# Designing a nanobody against Clostridial hydrophobic W

A cysteine on a β-strand marks this site on Clostridial hydrophobic W, a *Streptomyces* protein. Around it lie a second cysteine, several nonpolar residues and a glutamate. The binder is a nanobody of 112 residues. Every structure and binding effect described here is computed, and none is measured.

Target sequence, possibly a single domain: MYKRASLVGAAALTAVAFTAPVAQAAEPAQTGTTAITRAMPDGELQADGSTRYGQGVSLAEAIKAERARLGKSTAAARSVCYRAHVAGLGWQAVVCNGGTAGTEGQSRAMEALEVAVGGAGEFCVNAHLRNIGWQAEAYCANDGGTVRVGTVGQARPMEAVMIGVSSGAVKGRAHVQNIGWLAPQDDAVITLGTTAQTRNLEAVRIWL

Starting nanobody: EVQLVESGGGLVQAGGSLRLSCVASGITLETRYMAWYRQPPGNERDWVATIWPRLIYYADSVKGRFTVSRDNAKNTLYLQMNSLEPEDTATYYCWDKNSNIWGQGTLVTVSS

Modelled complex:
Amino acid sequence: MYKRASLVGAAALTAVAFTAPVAQAAEPAQTGTTAITRAMPDGELQADGSTRYGQGVSLAEAIKAERARLGKSTAAARSVCYRAHVAGLGWQAVVCNGGTAGTEGQSRAMEALEVAVGGAGEFCVNAHLRNIGWQAEAYCANDGGTVRVGTVGQARPMEAVMIGVSSGAVKGRAHVQNIGWLAPQDDAVITLGTTAQTRNLEAVRIWL
Amino acid sequence: EVQLVESGGGLVQAGGSLRLSCVASGITLETRYMAWYRQPPGNERDWVATIWPRLIYYADSVKGRFTVSRDNAKNTLYLQMNSLEPEDTATYYCWDKNSNIWGQGTLVTVSS
């Protein structure tokens, strides 16, 4: 029996309490400032504390906005934003901090995932793909950067995603074909989904 | 076929240092999830450290004293152990998560 890495201070990440609805950012009517001074995009805060961004907001914009929203009153905000490419639907909009990427109950595989992590140091992601297994390389980025795993336009389901952060822990859940939501994972490196079972990864939730 | 072979164990006095090696064949270590575990006499196997792909994690009991590294040209994983304590006495194993293959282990004995 082996154990996952345990990280000092993993419990400290639970202090994030910005779940209260802030002023709903109905579209700021006046991003009519010059193009240089545009308003930072507003995420739509969900009841579960996650955030969803509108179509057209990039992953890089979302992670920057999410960190600013959470960190204005503290020095260290930790955030994860991601979006899924879903069979039959294409790329969904960006969600953050526990939002659902992918679909539930529609029998649709995730085919690719983009991830951005901020406030957790360097991070790495890999995907387990139908008929390939784990990709030959995991993709890594510095803090606040973005990575993509999986494939687009090849009709190739993902079966699992592995994600690791260098500081603190990452948490998540996977919704898998014919099982539903698996138990949450909480470690410095987590695996969301299954391998060697030929089961589509259908949705994920990721938070810090 | 994946094989992992540990070496470098031995008897060392408390406060001393030792470097363990894990040579791999059948896989390329560079991007693999690899870990060191140890089994103290009469006890269960305990996690020591993990590297994936270049992120490195340590158990609290060894943090600051042990260092994991990898030499891709030699396809070898290392565990540098410094400031050894009698409680570090164990058989040390390397593990490849993807194949779920363990090495045979190398014994480290730390005397007071």
């Amino acid at each position: 029996m082996y154990k996952r890495a345990s990280l000092v201070g993993a419990a400290a990440l639970t202090a994030v309490a910005f779940t209260a609805p802030v002023a709903q950012a109905a579209e700021p009517a006046q991003t009519g400032t010059t193009a240089i001074t545009r308003a930072m995009p507003d995420g739509e805060l969900q009841a579960d504390g996650s955030t969803r961004y509108g179509q057209g907001v990039s992953l890089a914009e979302a992670i920057k906005a999410e960190r600013a929203r959470l960190g204005k009153s503290t020095a260290a905000a930790r955030s994860v934003c991601y979006r899924a490419h879903v069979a039959g639907l294409g790329w969904q909009a960006v969600v953050c901090n526990g939002g659902t990427a992918g679909t539930e109950g529609q029998s649709r595989a995730m085919e690719a995932l983009e991830v951005a992590v901020g406030g957790a140091g360097e991070f790495c992601v890999n995907a387990h793909l139908r008929n390939i297994g784990w990709q030959a390389e995991a993709y890594c980025a510095n803090d606040g950067g973005t990575v993509r795993v999986g494939t687009v336009g090849q009709a190739r389901p993902m079966e699992a995603v592995m994600i690791g952060v260098s500081s603190g822990a990452v948490k998540g859940r996977a919704h898998v074909q014919n099982i539903g939501w698996l138990a949450p994972q909480d470690d410095a490196v987590i695996t969301l989904g299954t391998t060697a079972q030929t089961r589509n990864l259908e949705a994920v939730r990721i938070w810090l | 076929e994946v094989q992992l072979v540990e070496s470098g164990g031995g008897l060392v006095q408390a406060g001393g240092s030792l470097r363990l090696s894990c040579v791999a064949s059948g896989i390329t270590l560079e991007t693999r999830y690899m870990a060191w575990y140890r089994q103290p006499p009469g006890n269960e196997r305990d996690w020591v450290a993990t590297i994936w792909p270049r992120l490195i994690y340590y158990a609290d009991s060894v943090k600051g004293r042990f260092t994991v590294s990898r030499d891709n040209a030699k396809n070898t994983l290392y565990l540098q152990m410094n400031s050894l304590e009698p409680e570090d006495t164990a058989t040390y194993y390397c593990w490849d998560k993807n194949s779920n293959i363990w090495g045979q282990g190398t014994l480290v004995t730390v005397s007071s």

Numbering runs sequentially along each chain and follows no antibody scheme. At the start, the binder's CDR2 loop makes most of the contacts. W52, P53 and L55 surround target C124, R54 forms a salt bridge with target E122, and Y57 hydrogen-bonds to the backbone of target V165. Binder Y33 in CDR1 rests on target V189, and framework W47 on target K3.

All mutations are in the binder. Each mutant is built on the best design so far, called the parent sequence, and compared with it.

## CDR2 and the neighbouring CDR1

Mutant I56K is predicted to outperform the parent sequence. Neither side chain makes steady contact with the target, and binder Y57 loses its packing on target V165, so the contacts do not explain the gain. Lysine may simply suit an exposed position better than isoleucine. I56K is carried forward.

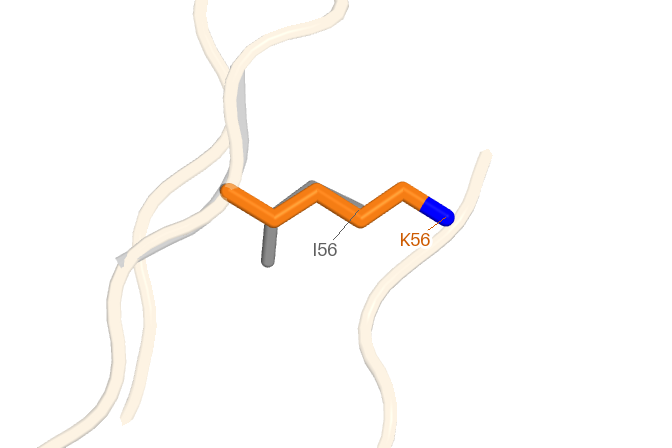
I56K, with the old side chain in gray and the new in orange; target residues, blue in the close-ups, are too distant to appear here. Dashes in these pictures mark polar contacts in a single prediction; a bond that most other predictions lack is treated as absent in the text.

The R54N, Y57F variant is expected to lose affinity. The pose shifts, and N54 keeps contact with target C140 but trades the salt bridge to target E122 for a hydrogen bond. F57 still packs on target A188 and V189 but has no hydroxyl to bond with the V165 backbone. Either loss could be responsible, and the parent stays.

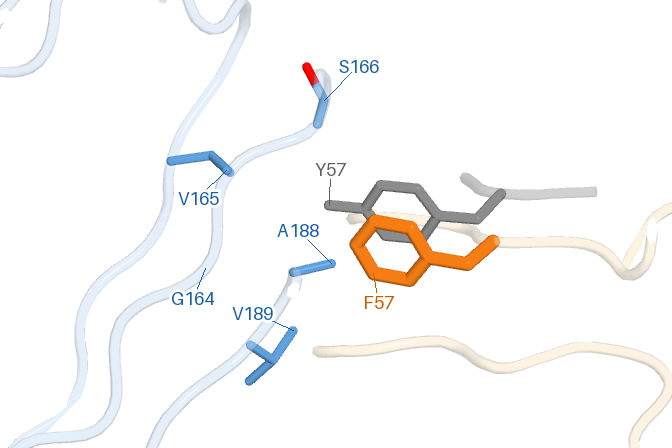
Y57F beside target V165, A188 and V189.

As a result of T31W and Y57V, computed affinity falls sharply. Previously T31 lay against target E137 and Y57 spanned target V165, A188 and V189, but the mutant yields no reliable pose. Added bulk at 31 or the missing ring at 57 could be the cause.

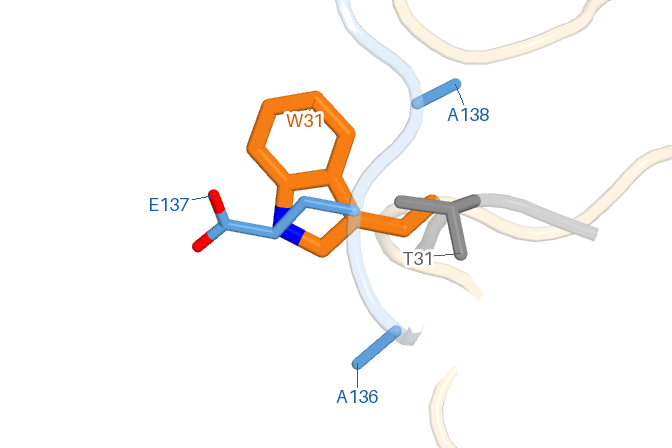
T31W beside target A136, E137 and A138.

Mutant E30S ranks above the parent sequence in the prediction. E30 has no steady contact, and S30 only grazes target A136 in a shifted pose, which explains little. Removing a negative charge near target E137 may help. E30S is kept.

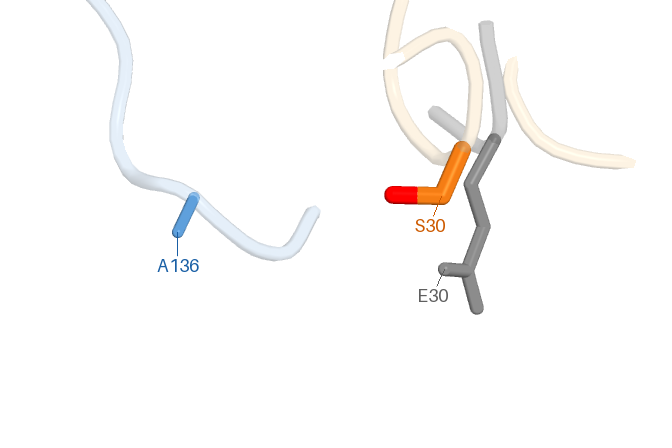
E30S beside target A136.

The T31N, P53I variant is predicted to gain affinity. N31 gives up threonine's contact with target E137, hydrogen-bonds to the A136 backbone and packs on A138. I53 meets the same target residues as proline, C124, A138 and C140, and its branched side chain may fill this nonpolar patch better. As the pose shifts, binder W52 also reaches target G164. Both mutations enter the parent sequence, with the credit undivided.

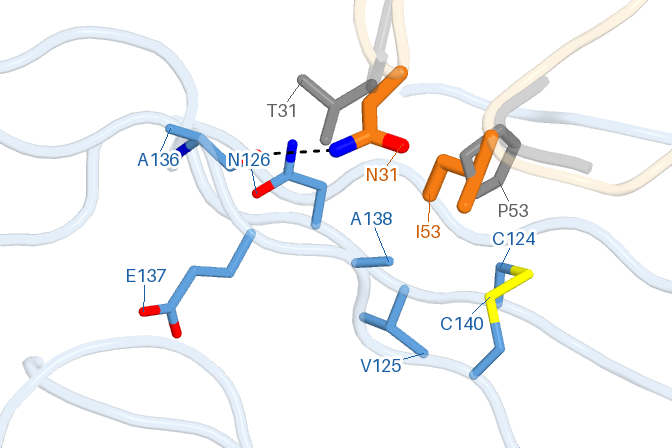
P53I and T31N with target C124, A136, E137, A138 and C140.

## The side facing target W134

As a result of N98W, modelled affinity stays about level. N98, in CDR3, only brushes target W134, whereas W98 packs on both W134 and M162 in a shifted pose. The extra nonpolar contact brings no clear benefit, so N98 remains.

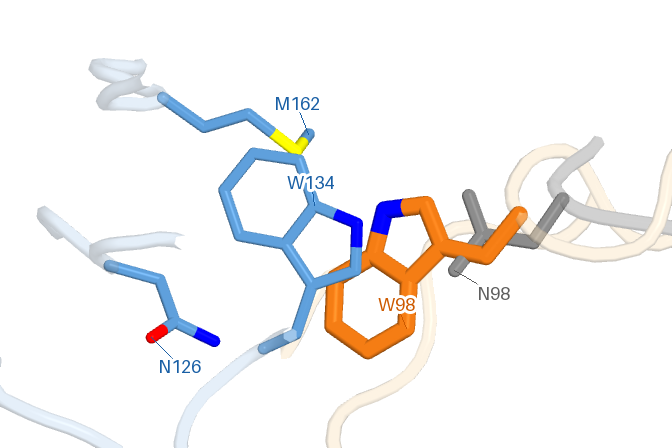
N98W beside target W134 and M162.

Mutant N31I roughly matches the parent sequence in the prediction. Isoleucine gives up the hydrogen bond to target A136 and the contact with A138, and leans on W134 instead. The pose shifts, and binder R54 loses its packing on target E122. The N31 hydrogen bond appears replaceable, but the parent is unchanged.

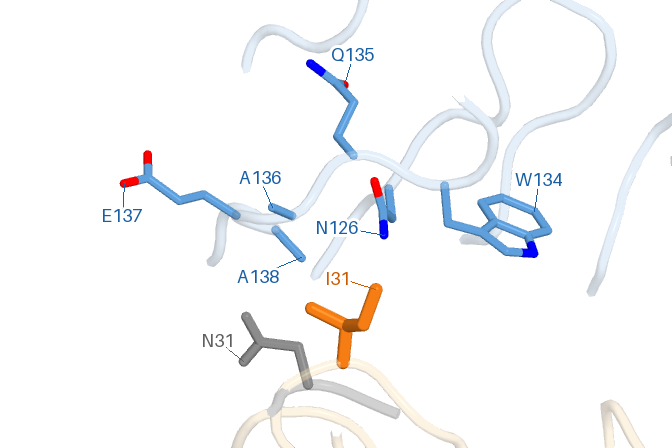
N31I with target W134, A136 and A138.

## The cysteine patch and its borders

The N31K, W52V variant is expected to lose a great deal of affinity, and it is set aside. K31 keeps no steady contact. W52 covers target C124, V125, M162, I163, G164 and V189, while V52 reaches only C124, and the binder adopts a different pose. Losing the broad indole ring is the likelier cause, although neither mutation is tested alone.

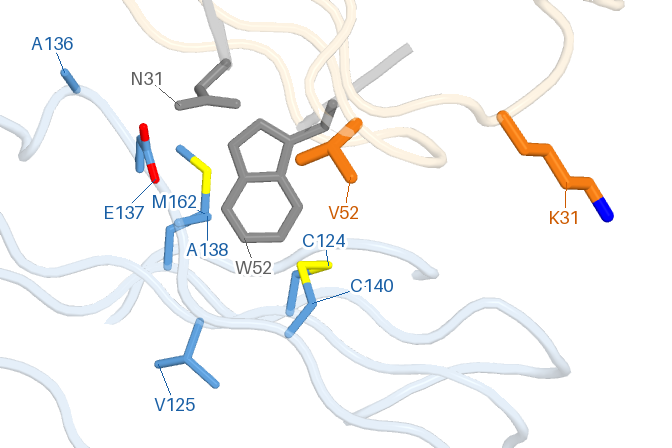
W52V and N31K with target C124, V125, A136, A138 and M162.

As a result of R54L, predicted affinity decreases. Leucine still packs on target E122 and C140 and adds C124, while binder L55 gains target S166 in a shifted pose. Leucine cannot form the salt bridge, however. Since the R54N mutant also loses that bridge and fares worse, a positive charge opposite E122 seems worth more than extra packing. R54 stays.

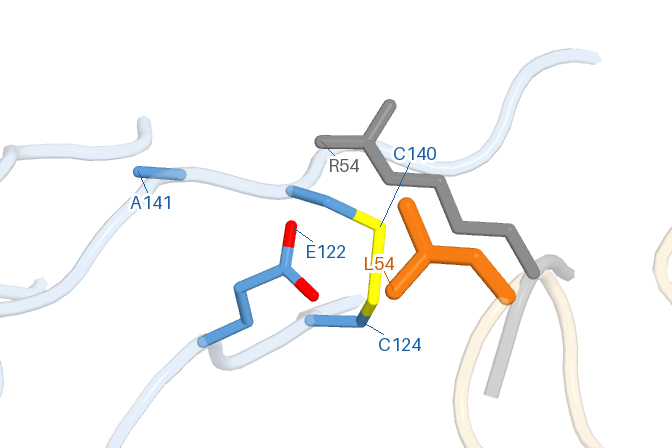
R54L beside target E122, C124 and C140.

Mutant Y33N, N98F is predicted to fall far below the parent sequence. N33 still touches target V189, with a much smaller side chain, and F98 leaves target W134 to skim T195. In the shifted pose, binder N31 switches its hydrogen bond from target A136 to N126, and binder I53 loses target C140. New contacts from binder Y57 to target S166, and a salt bridge from binder K97 to target D187, do not compensate. Because position 98 tolerates tryptophan, suspicion falls on Y33N, without proof.

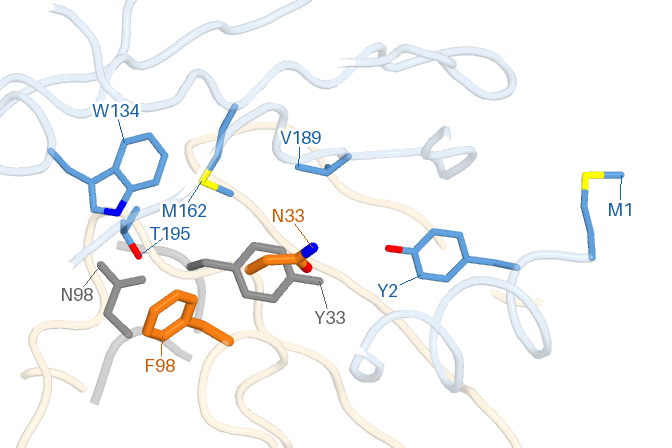
Y33N and N98F with target W134, V189 and T195.

The W52Y, R54G variant is also expected to lose much of its affinity. Y52 leaves most of the tryptophan's partners, packing on target E122, C124 and C140 and hydrogen-bonding to E122. G54 has no salt bridge and hardly reaches target V189. The shift also separates binder N31, Y33 and I53 from target A136, V189 and A138, respectively. Tyrosine apparently moves toward the space arginine vacates, so this is no clean test of either position.

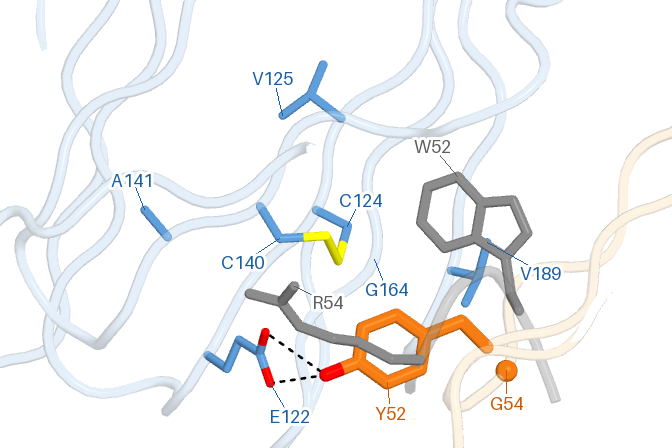
W52Y and R54G with target E122, C124, C140 and V189.

As a result of I53M and Y57K, computed affinity drops steeply. In the parent, I53 sits on target C124, A138 and C140, and the Y57 ring on target Y2, A188 and V189. The mutant has no dependable pose to inspect. Like the Y57V mutant, it lacks a ring at 57, which suggests a shared cause, but both carry a second mutation.

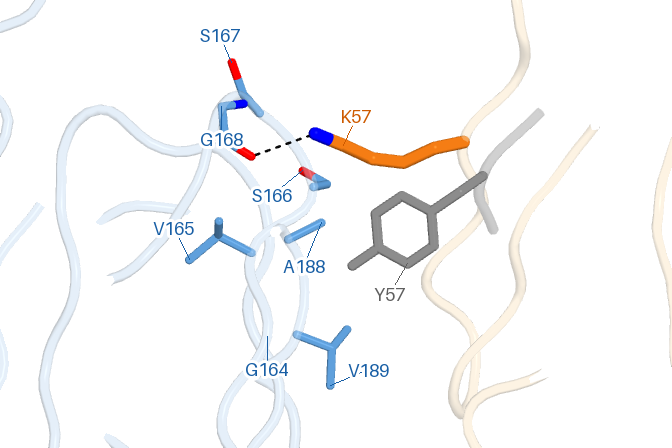
Y57K beside target V165, A188 and V189.

Mutant L55N is predicted to underperform the parent sequence by a wide margin. L55 packs on target E122, C124, G164 and V165, and with asparagine no convincing pose emerges. The two side chains are similar in size, so polarity is the probable problem: burying an amide is costly unless it finds hydrogen-bond partners.

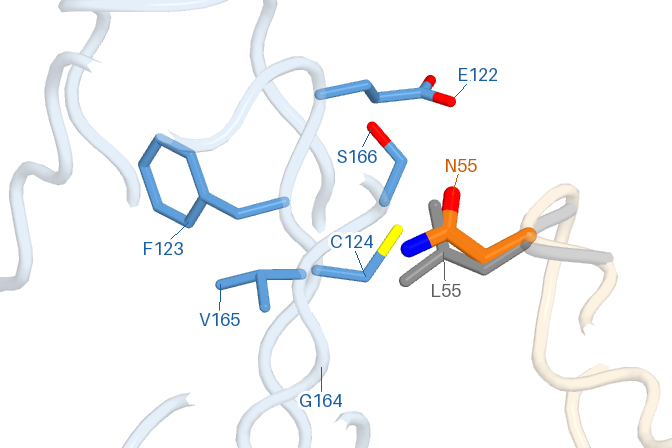
L55N with target E122, C124, G164 and V165.

The I53G variant is expected to suffer a large loss of affinity. Glycine leaves target A138 and keeps only faint contact with C124 and C140. In the shifted pose, binder R54 loses target C140 and hydrogen-bonds to N142, while binder L55 and K97 pick up target S166 and M162. Glycine probably leaves the patch unfilled and the loop looser, so I53 stays.

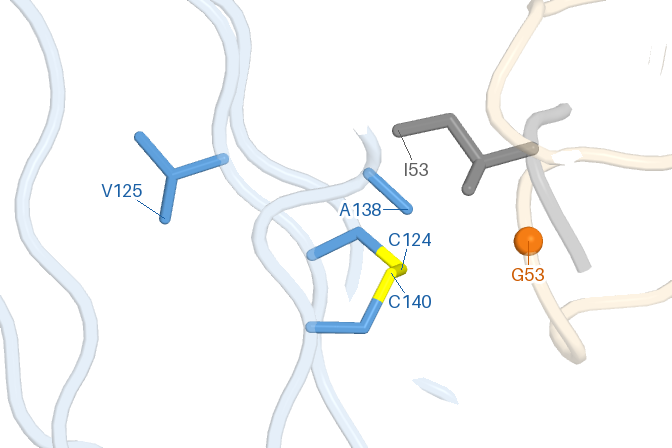
I53G beside target C124, A138 and C140.

## Around the rim

As a result of Y57F alone, predicted affinity is roughly unchanged. The pose shifts, and the ring stays on target A188 and V189 while the V165 hydrogen bond and Y2 contact disappear. The hydroxyl therefore looks dispensable. This points to R54N as the cause of the earlier R54N, Y57F loss, although that mutant has a different parent. Y57 is retained.

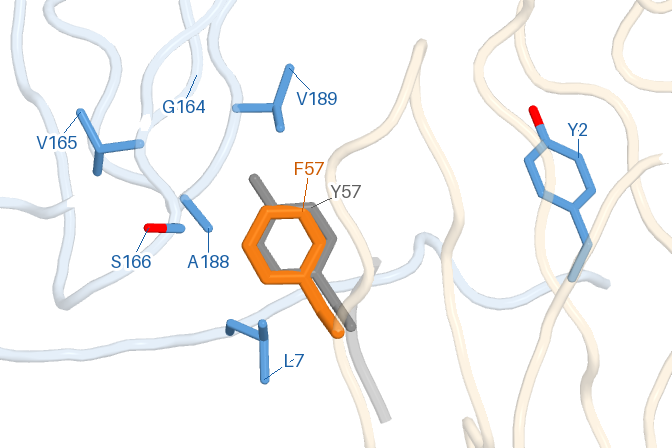
Y57F with target Y2, V165, A188 and V189.

Mutant K97R is modelled as about equal to the parent sequence. In CDR3, lysine only just reaches target T191, while arginine hydrogen-bonds to it. A bond at the edge may gain little over bonds to water, and K97R is not adopted.

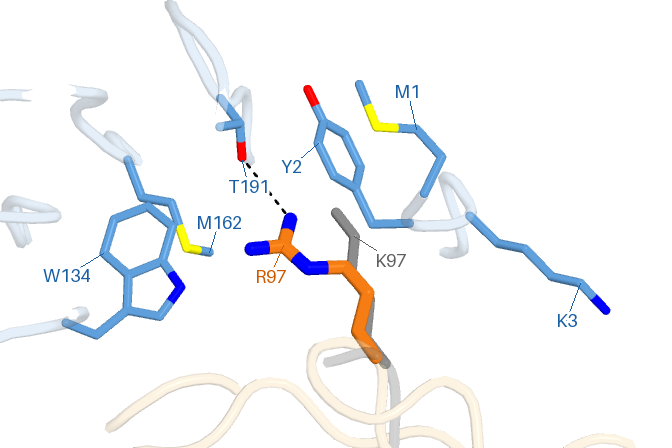
K97R beside target M162 and T191.

The N31H variant is expected to keep about the same affinity, and the parent stands. Histidine loses the hydrogen bond to target A136 and packs on E137 and A138 in a shifted pose. Asparagine, isoleucine and histidine thus perform alike here, which hints that P53I contributes more to the earlier paired gain, though it is never isolated.

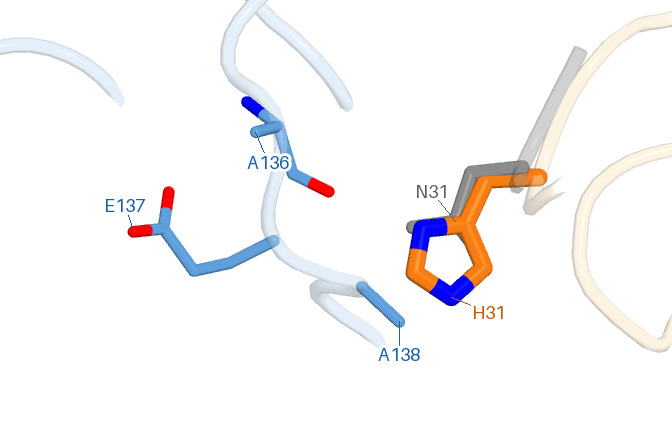
N31H beside target A136, E137 and A138.

## What the target asks of a binder

The best design carries E30S, T31N, P53I and I56K. It is predicted to bind far better than the start, with a confidently modelled interface.

Final nanobody: EVQLVESGGGLVQAGGSLRLSCVASGITLSNRYMAWYRQPPGNERDWVATIWIRLKYYADSVKGRFTVSRDNAKNTLYLQMNSLEPEDTATYYCWDKNSNIWGQGTLVTVSS

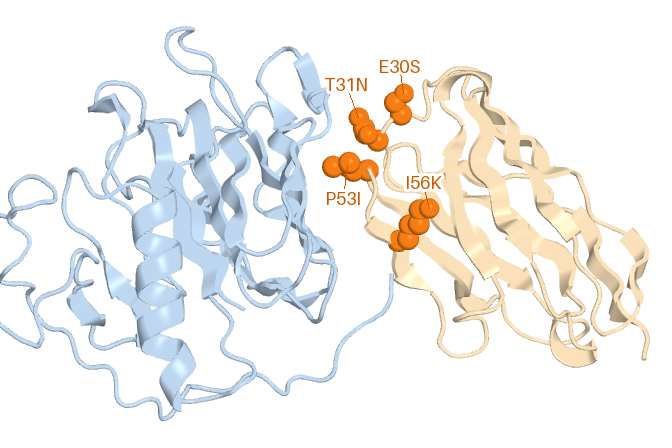
The final complex, with the target in pale blue, the binder in pale orange and the side chains that differ from the start as orange spheres.

The predictions favor a nonpolar CDR2 surface over target C124, with a charge at its border. Binder position 53 needs a side chain such as isoleucine to cover target C124, A138 and C140, and position 55 favors leucine against target G164 and V165. Arginine at 54 supplies the salt bridge to target E122. The evidence for aromatic residues is less direct because it rests on paired mutations, but it supports W52 across target C124 and M162 to G164, Y33 on target V189, and tyrosine or phenylalanine at 57 on target A188 and V189.

The periphery is more forgiving. The predictions prefer serine at binder position 30 and lysine at 56, accept several residues at 31, and show no clear reward for added contacts at 97 or 98. They argue against glycine at 53, a neutral residue at 54, a polar amide at 55 and, more tentatively, shrinking or removing the rings at 33, 52 and 57.